# Side chain replacements in a minibinder for integration host factor subunit beta

The surface this minibinder covers on bacterial integration host factor subunit beta, part of a DNA-bending protein, runs across helices and neighboring strands. It mixes aromatic and aliphatic side chains with charged ones. The binder has 63 residues in three helices. Its long first helix lies along most of the site, while its third helix meets the target's strands.

Target sequence: MTKADIVNEIAQKTGREKKAVTECVEAFMETVTEELARGGRIELRDFGNFMVKERAAKVGRNPATGTVVNIAARKMPVFKPSKSLKDKVQN

Starting binder sequence: PSPAEARRLLRNWVANVFIAIVLYAEHGDLREAKQVLSDGANEFERAGNEDAAESSRETIEAI

Every structure and outcome described here is computed, and none is measured. Each variant is made from the running best and compared with it, beginning with the starting design. Replacements always refer to the binder.

Variant 1. A15E gives a predicted gain. In the first helix, the alanine touches only target M29. The longer glutamate keeps that contact and also reaches target K3, while binder R11 settles against target M29 and T33. The extra reach probably helps, and a negative charge should suit the neighborhood of a lysine, although no salt bridge is modelled between them. A15E is carried forward.

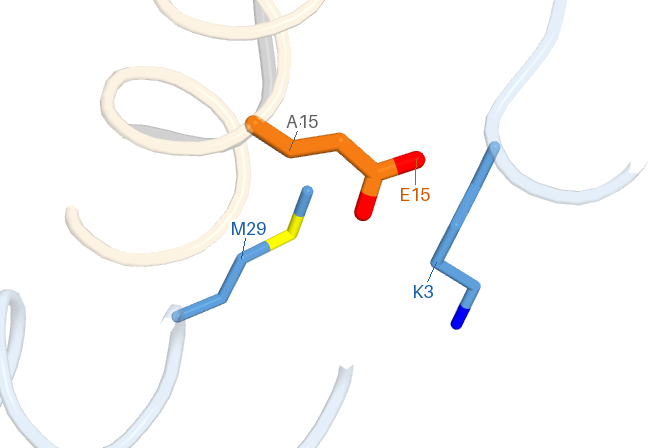
A15E beside target K3 and M29, with the old side chain in gray, the new one in orange and target residues in blue. Dashes in these pictures mark polar contacts in a single prediction; the discussion ignores those that don't recur across predictions.

Variant 2. R7N + L10Y is computed to be unfavorable. Near the start of the first helix, the arginine forms salt bridges with target E30 and E34, whereas the short, neutral asparagine only grazes target T33. Tyrosine at position 10 keeps the leucine's contacts with target L36, A37 and P77 but loses T33, and binder E15 slips away from target K3. Lost charge pairing and a poorly fitting ring are both plausible causes, and this pair cannot separate them.

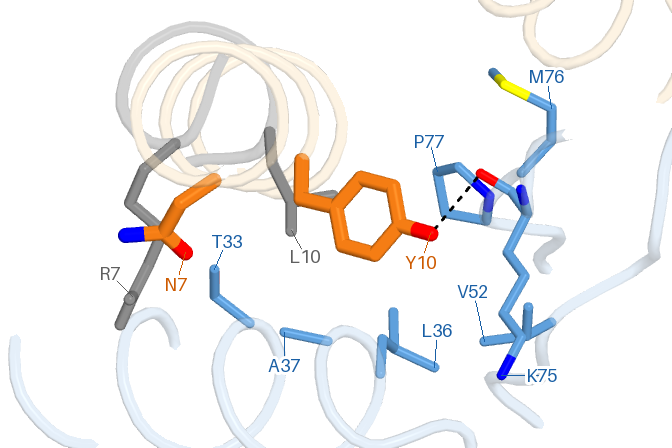
R7N + L10Y, with target residues including T33, L36, A37 and P77.

Variant 3. W13F is predicted to be harmless, with no clear benefit. The tryptophan extends from the first helix to target L36, F50, P77, V78 and F79. The smaller phenylalanine retains only P77 and V78, and binder E54 loses touch with target M76. Binder V14, however, now meets target F50, which may partly compensate. A smaller footprint need not mean a worse prediction. The running best keeps its tryptophan.

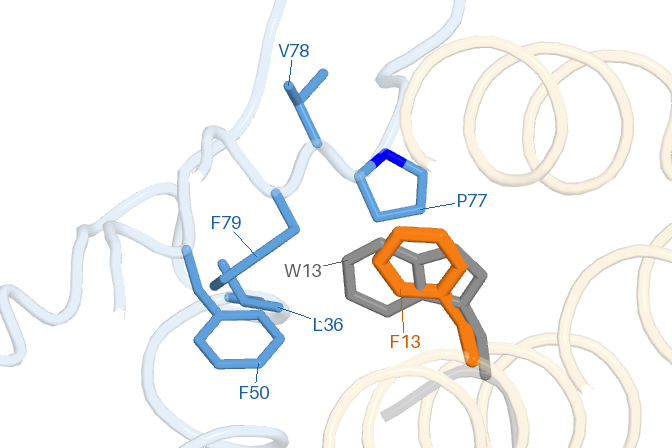
W13F among target L36, F50, P77, V78 and F79.

Variant 4. For R7D, the predicted effect is negative. The arginine's salt bridges to target E30 and E34 disappear, leaving an aspartate in faint contact with target T33. Binder R11 also loses its contact with target M29. Aspartate is short and carries the same charge as the target glutamates, so this result suggests that the acidic patch prefers a long, positive partner. That reading also fits the loss in variant 2.

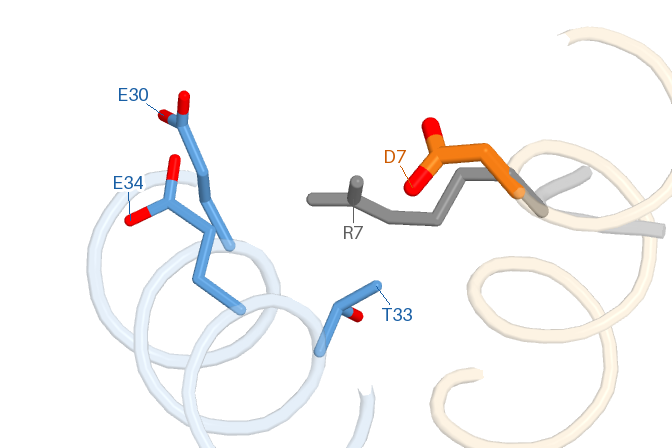
R7D near target E30, T33 and E34.

Variant 5. E26V leaves the prediction essentially unchanged. At the far end of the first helix, the glutamate makes a salt bridge with target K13, while valine just brushes target E9 and K13. This bridge seems to contribute little, perhaps because pairing two charges only just repays the cost of taking water away from them. The running best retains E26.

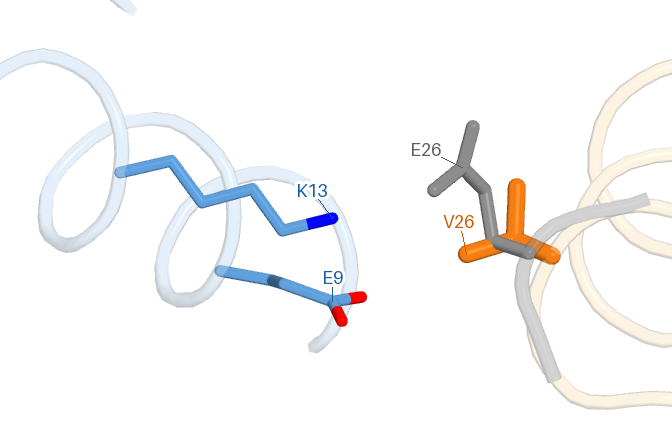
E26V alongside target E9 and K13.

Variant 6. E32R + E50F is predicted to be helpful. Position 32, in the second helix, has only a glancing contact with target M1 as either glutamate or arginine. Position 50, in the third helix, makes no consistent contact with the target before or after. The contacts do not explain the gain, and neither replacement can be credited alone. Both join A15E in the running best.

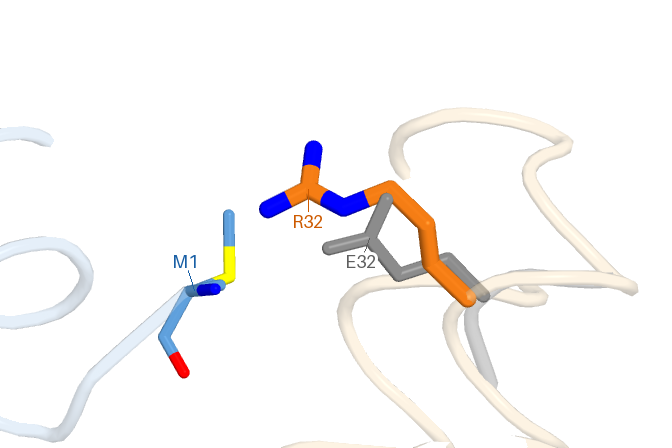
E32R and target M1.

Variant 7. L10M + F18L brings a predicted loss. Both positions lie on the hydrophobic face of the first helix. Methionine stays against target T33 and L36 but gives up A37 and P77. Leucine at position 18 keeps target F28 and M29 and trades I6 for F47. Elsewhere, binder Y24 gains target L85 and binder E15 loses target K3. Since both new side chains are still hydrophobic, shape is the likely problem, though either position could be responsible.

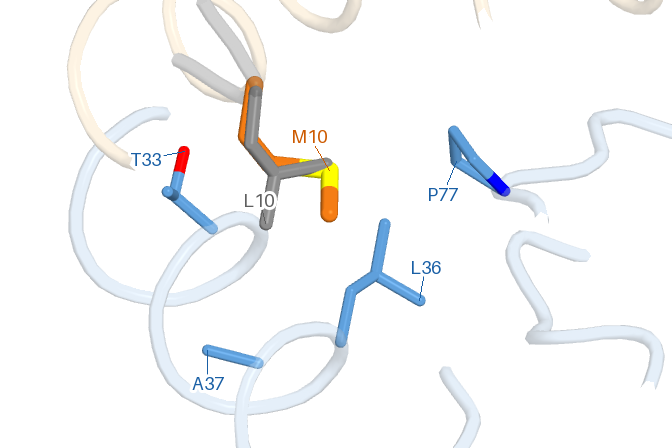
L10M with target T33, L36, A37 and P77.

Variant 8. E15A + E26V is expected to hurt badly. Alanine no longer reaches target K3 and only skims M29, and valine gives up the salt bridge to target K13. Binder R11 also leaves target M29 and T33, and binder T59 loses a hydrogen bond to the backbone of target F79. E26V alone is neutral in variant 5 and A15E alone helps in variant 1, so suspicion falls mainly on the loss of E15. The two replacements may also compound each other.

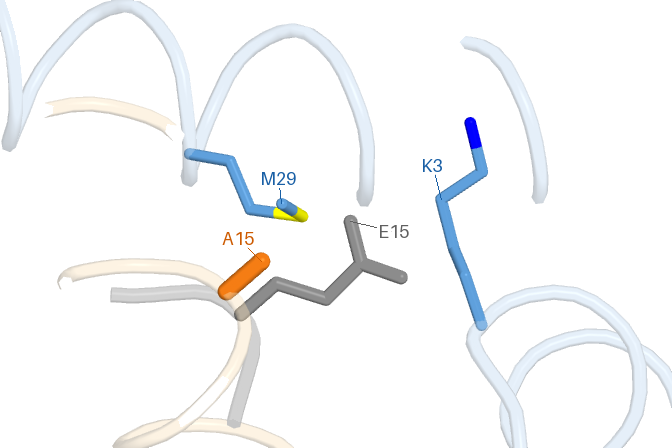
E15A next to target K3 and M29.

Variant 9. Y24L produces a large predicted gain. Late in the first helix, the tyrosine rests against target V89, while leucine engages both L85 and V89 on the target's last helix. Its neighbors adjust too: binder I21 exchanges target L85 for F50, and binder A25 picks up target F47. A compact aliphatic side chain seems to fit this nonpolar patch better than a long ring with a polar tip, and may let the surrounding helix seat more snugly. Y24L is carried forward.

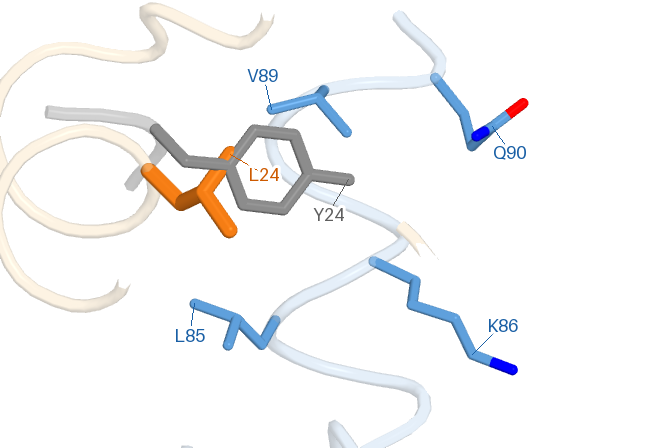
Y24L with target L85, K86, V89 and Q90.

Variant 10. I19F + L23Y is computed to be strongly unfavorable. These first-helix positions face the beginning of the target chain, where the isoleucine contacts target M1, T2 and I6. Phenylalanine keeps I6 but otherwise turns to target K3, V25 and M29. Tyrosine at position 23 touches target M1 just as leucine does. Binder V14 loses target M29 and T33, and binder E15 loses target K3, which hints that the new phenylalanine crowds its neighbors. New contacts from binder F18 and V22 to target F47, and a salt bridge from binder R11 to target E30, do not rescue the pair. Each replacement's share remains unknown.

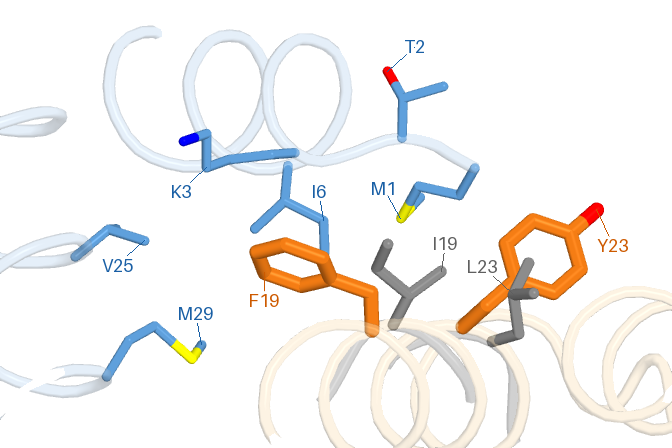
I19F + L23Y amid target M1, T2, K3, I6, V25 and M29.

Variant 11. I19L is predicted to be harmful. Leucine preserves the contacts with target T2 and I6 but drops M1, and a new salt bridge between binder R11 and target E30 does not make up the difference. The two side chains have the same atoms and differ in where they branch. Position 19 therefore appears sensitive to shape, and both leucine here and phenylalanine in variant 10 miss target M1.

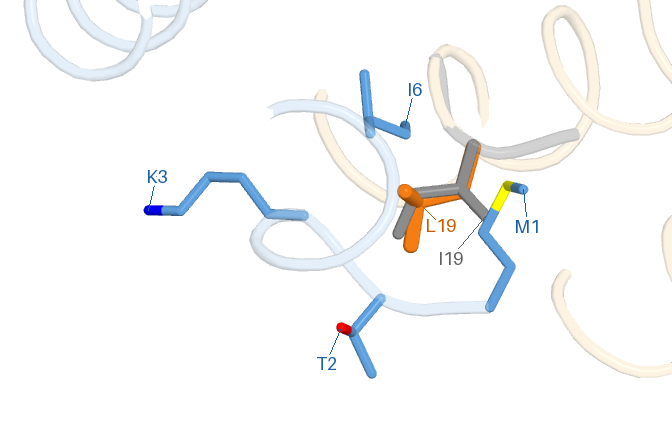
I19L beside target M1, T2, K3 and I6.

Variant 12. With D51Q + I63W, the predicted effect is strongly negative. In the third helix, glutamine still touches target R74 but loses the aspartate's salt bridge to it, along with the contact to target M76. At the binder's tail, tryptophan keeps target P81, and it also lies against target F79 and hydrogen bonds to its backbone. Binder L24, E54 and S55 gain contacts, but binder W13 loses target L36 and F79, and binder E15 loses target K3. The missing charge, a bulky ring disturbing the fit, or both could outweigh the additions.

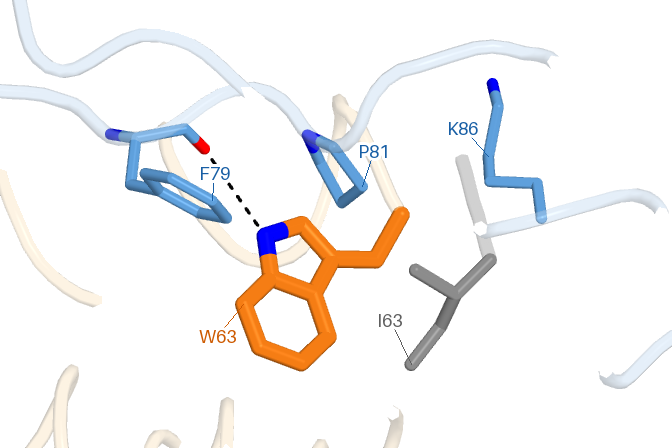
I63W near target F79, P81 and K86.

Variant 13. E58K is computed to be neutral. This third-helix glutamate makes only marginal contact with target K53 and M76, and lysine finds no lasting partner. Binder S55 loses its contact with target M76 at no evident cost. Position 58 is probably too loosely engaged for a charge reversal to matter, and the running best stays as it is.

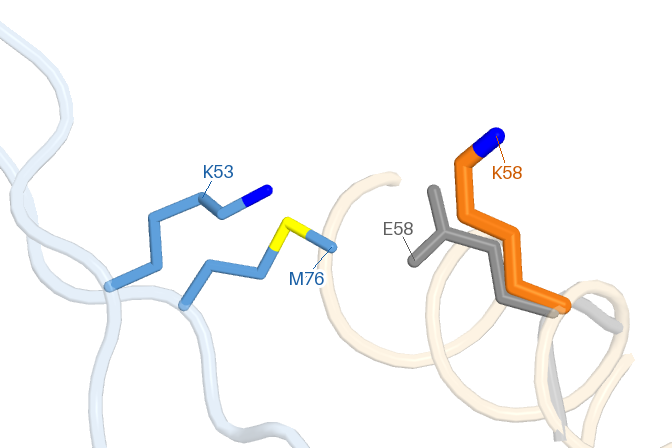
E58K with target K53 and M76.

Variant 14. R11P results in a predicted loss. Despite sitting near the like charge of target K3, the arginine forms a salt bridge with target E26 and lies across M29 and T33. Proline keeps only T33. One turn away, binder R7 loses its hold on target E30, T33 and E34, while the distant binder E58 gains a salt bridge to target R55. Proline lacks the backbone NH that a helix uses for hydrogen bonding, so it may unsettle this stretch as well as removing a useful side chain.

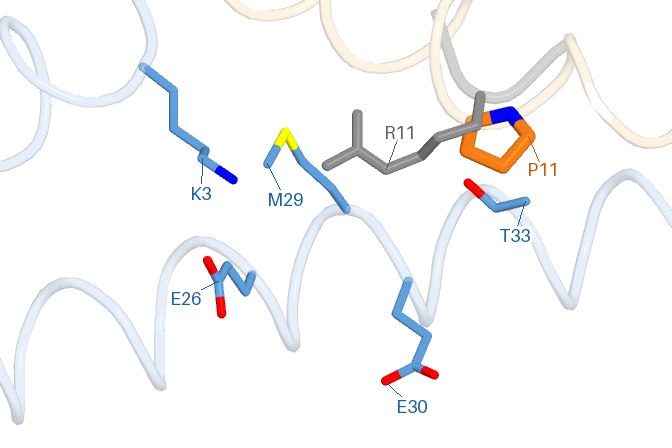
R11P and target K3, E26, M29, E30 and T33.

Variant 15. A62K is expected neither to help nor to hurt. At the end of the third helix, alanine and lysine both lean on target P81. The lysine's hydrocarbon stem can probably stand in for the methyl group while its charge stays in water. The running best keeps the alanine.

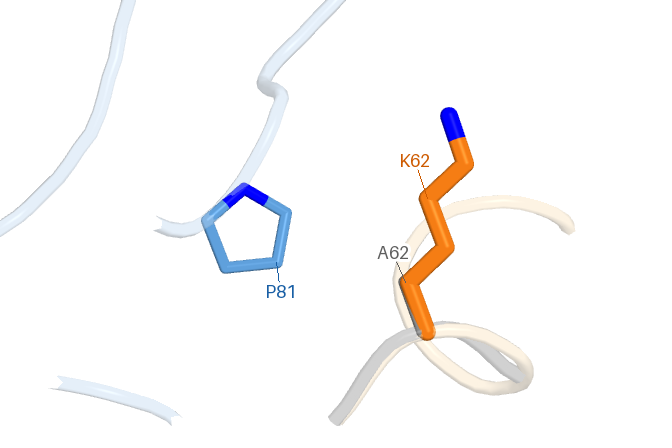
A62K beside target P81.

Variant 16. S55N has a negative predicted effect. From the third helix, serine and asparagine both touch target M76 and hydrogen bond to the backbone of target P77. The differences lie with their neighbors: binder E54 loses its salt bridge to target R55 and its contact with target M76, and binder W13 loses target L36. The larger asparagine may need more room to make the same hydrogen bond, at the expense of the surrounding fit.

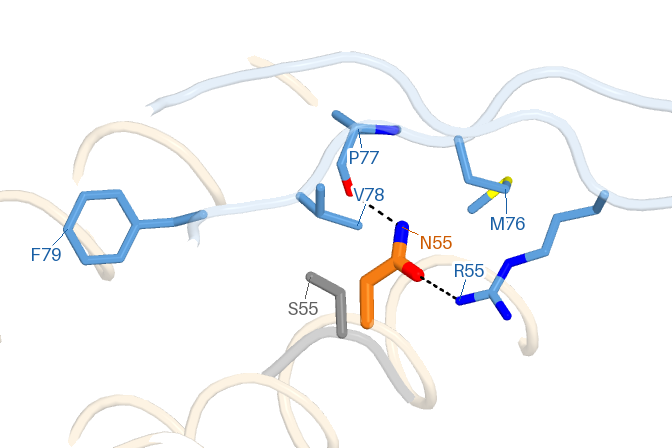
S55N with target R55, M76, P77, V78 and F79.

The best design overall is variant 9, which carries A15E + Y24L + E32R + E50F. It represents a large predicted gain over the start, and its interface is modelled with confidence.

Final binder sequence: PSPAEARRLLRNWVENVFIAIVLLAEHGDLRRAKQVLSDGANEFERAGNFDAAESSRETIEAI

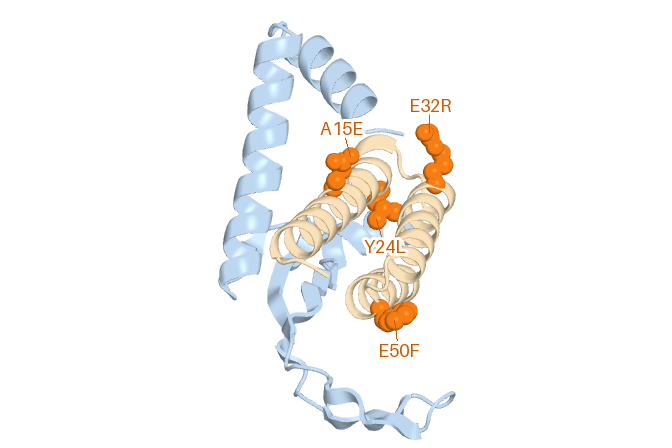
The whole final complex, with the target in pale blue, the binder in pale orange and the side chains that differ from the start as orange spheres.

The predictions favor a binder that lays a closely fitted hydrophobic helix across this target. Binder L10, W13, V14, V17, F18 and I21 cover the region around target M29, L36, F47, F50 and F79. Isoleucine is favored at binder position 19, against target M1, T2 and I6, and leucine is strongly favored over tyrosine at position 24, against target L85 and V89.

Around that core, the predictions favor arginine at binder positions 7 and 11, facing the target's glutamates, and glutamate at position 15, near target K3 and M29. Against the strands, they prefer a small serine to asparagine at binder position 55. Binder R32 and F50 are favored as a pair, for reasons the contacts leave open. Positions 13, 26, 58 and 62 each tolerate the one alternative tried alone.

The changes to avoid, by these predictions, are an acid at binder position 7, proline at 11, leucine at 19 and a return to alanine at 15. Paired replacements that reshape positions 10 and 18, add rings at 19 and 23, or neutralize 51 while enlarging 63 are also disfavored. Extra bulk can add contacts of its own while costing its neighbors theirs, so each replacement is best judged across the whole interface.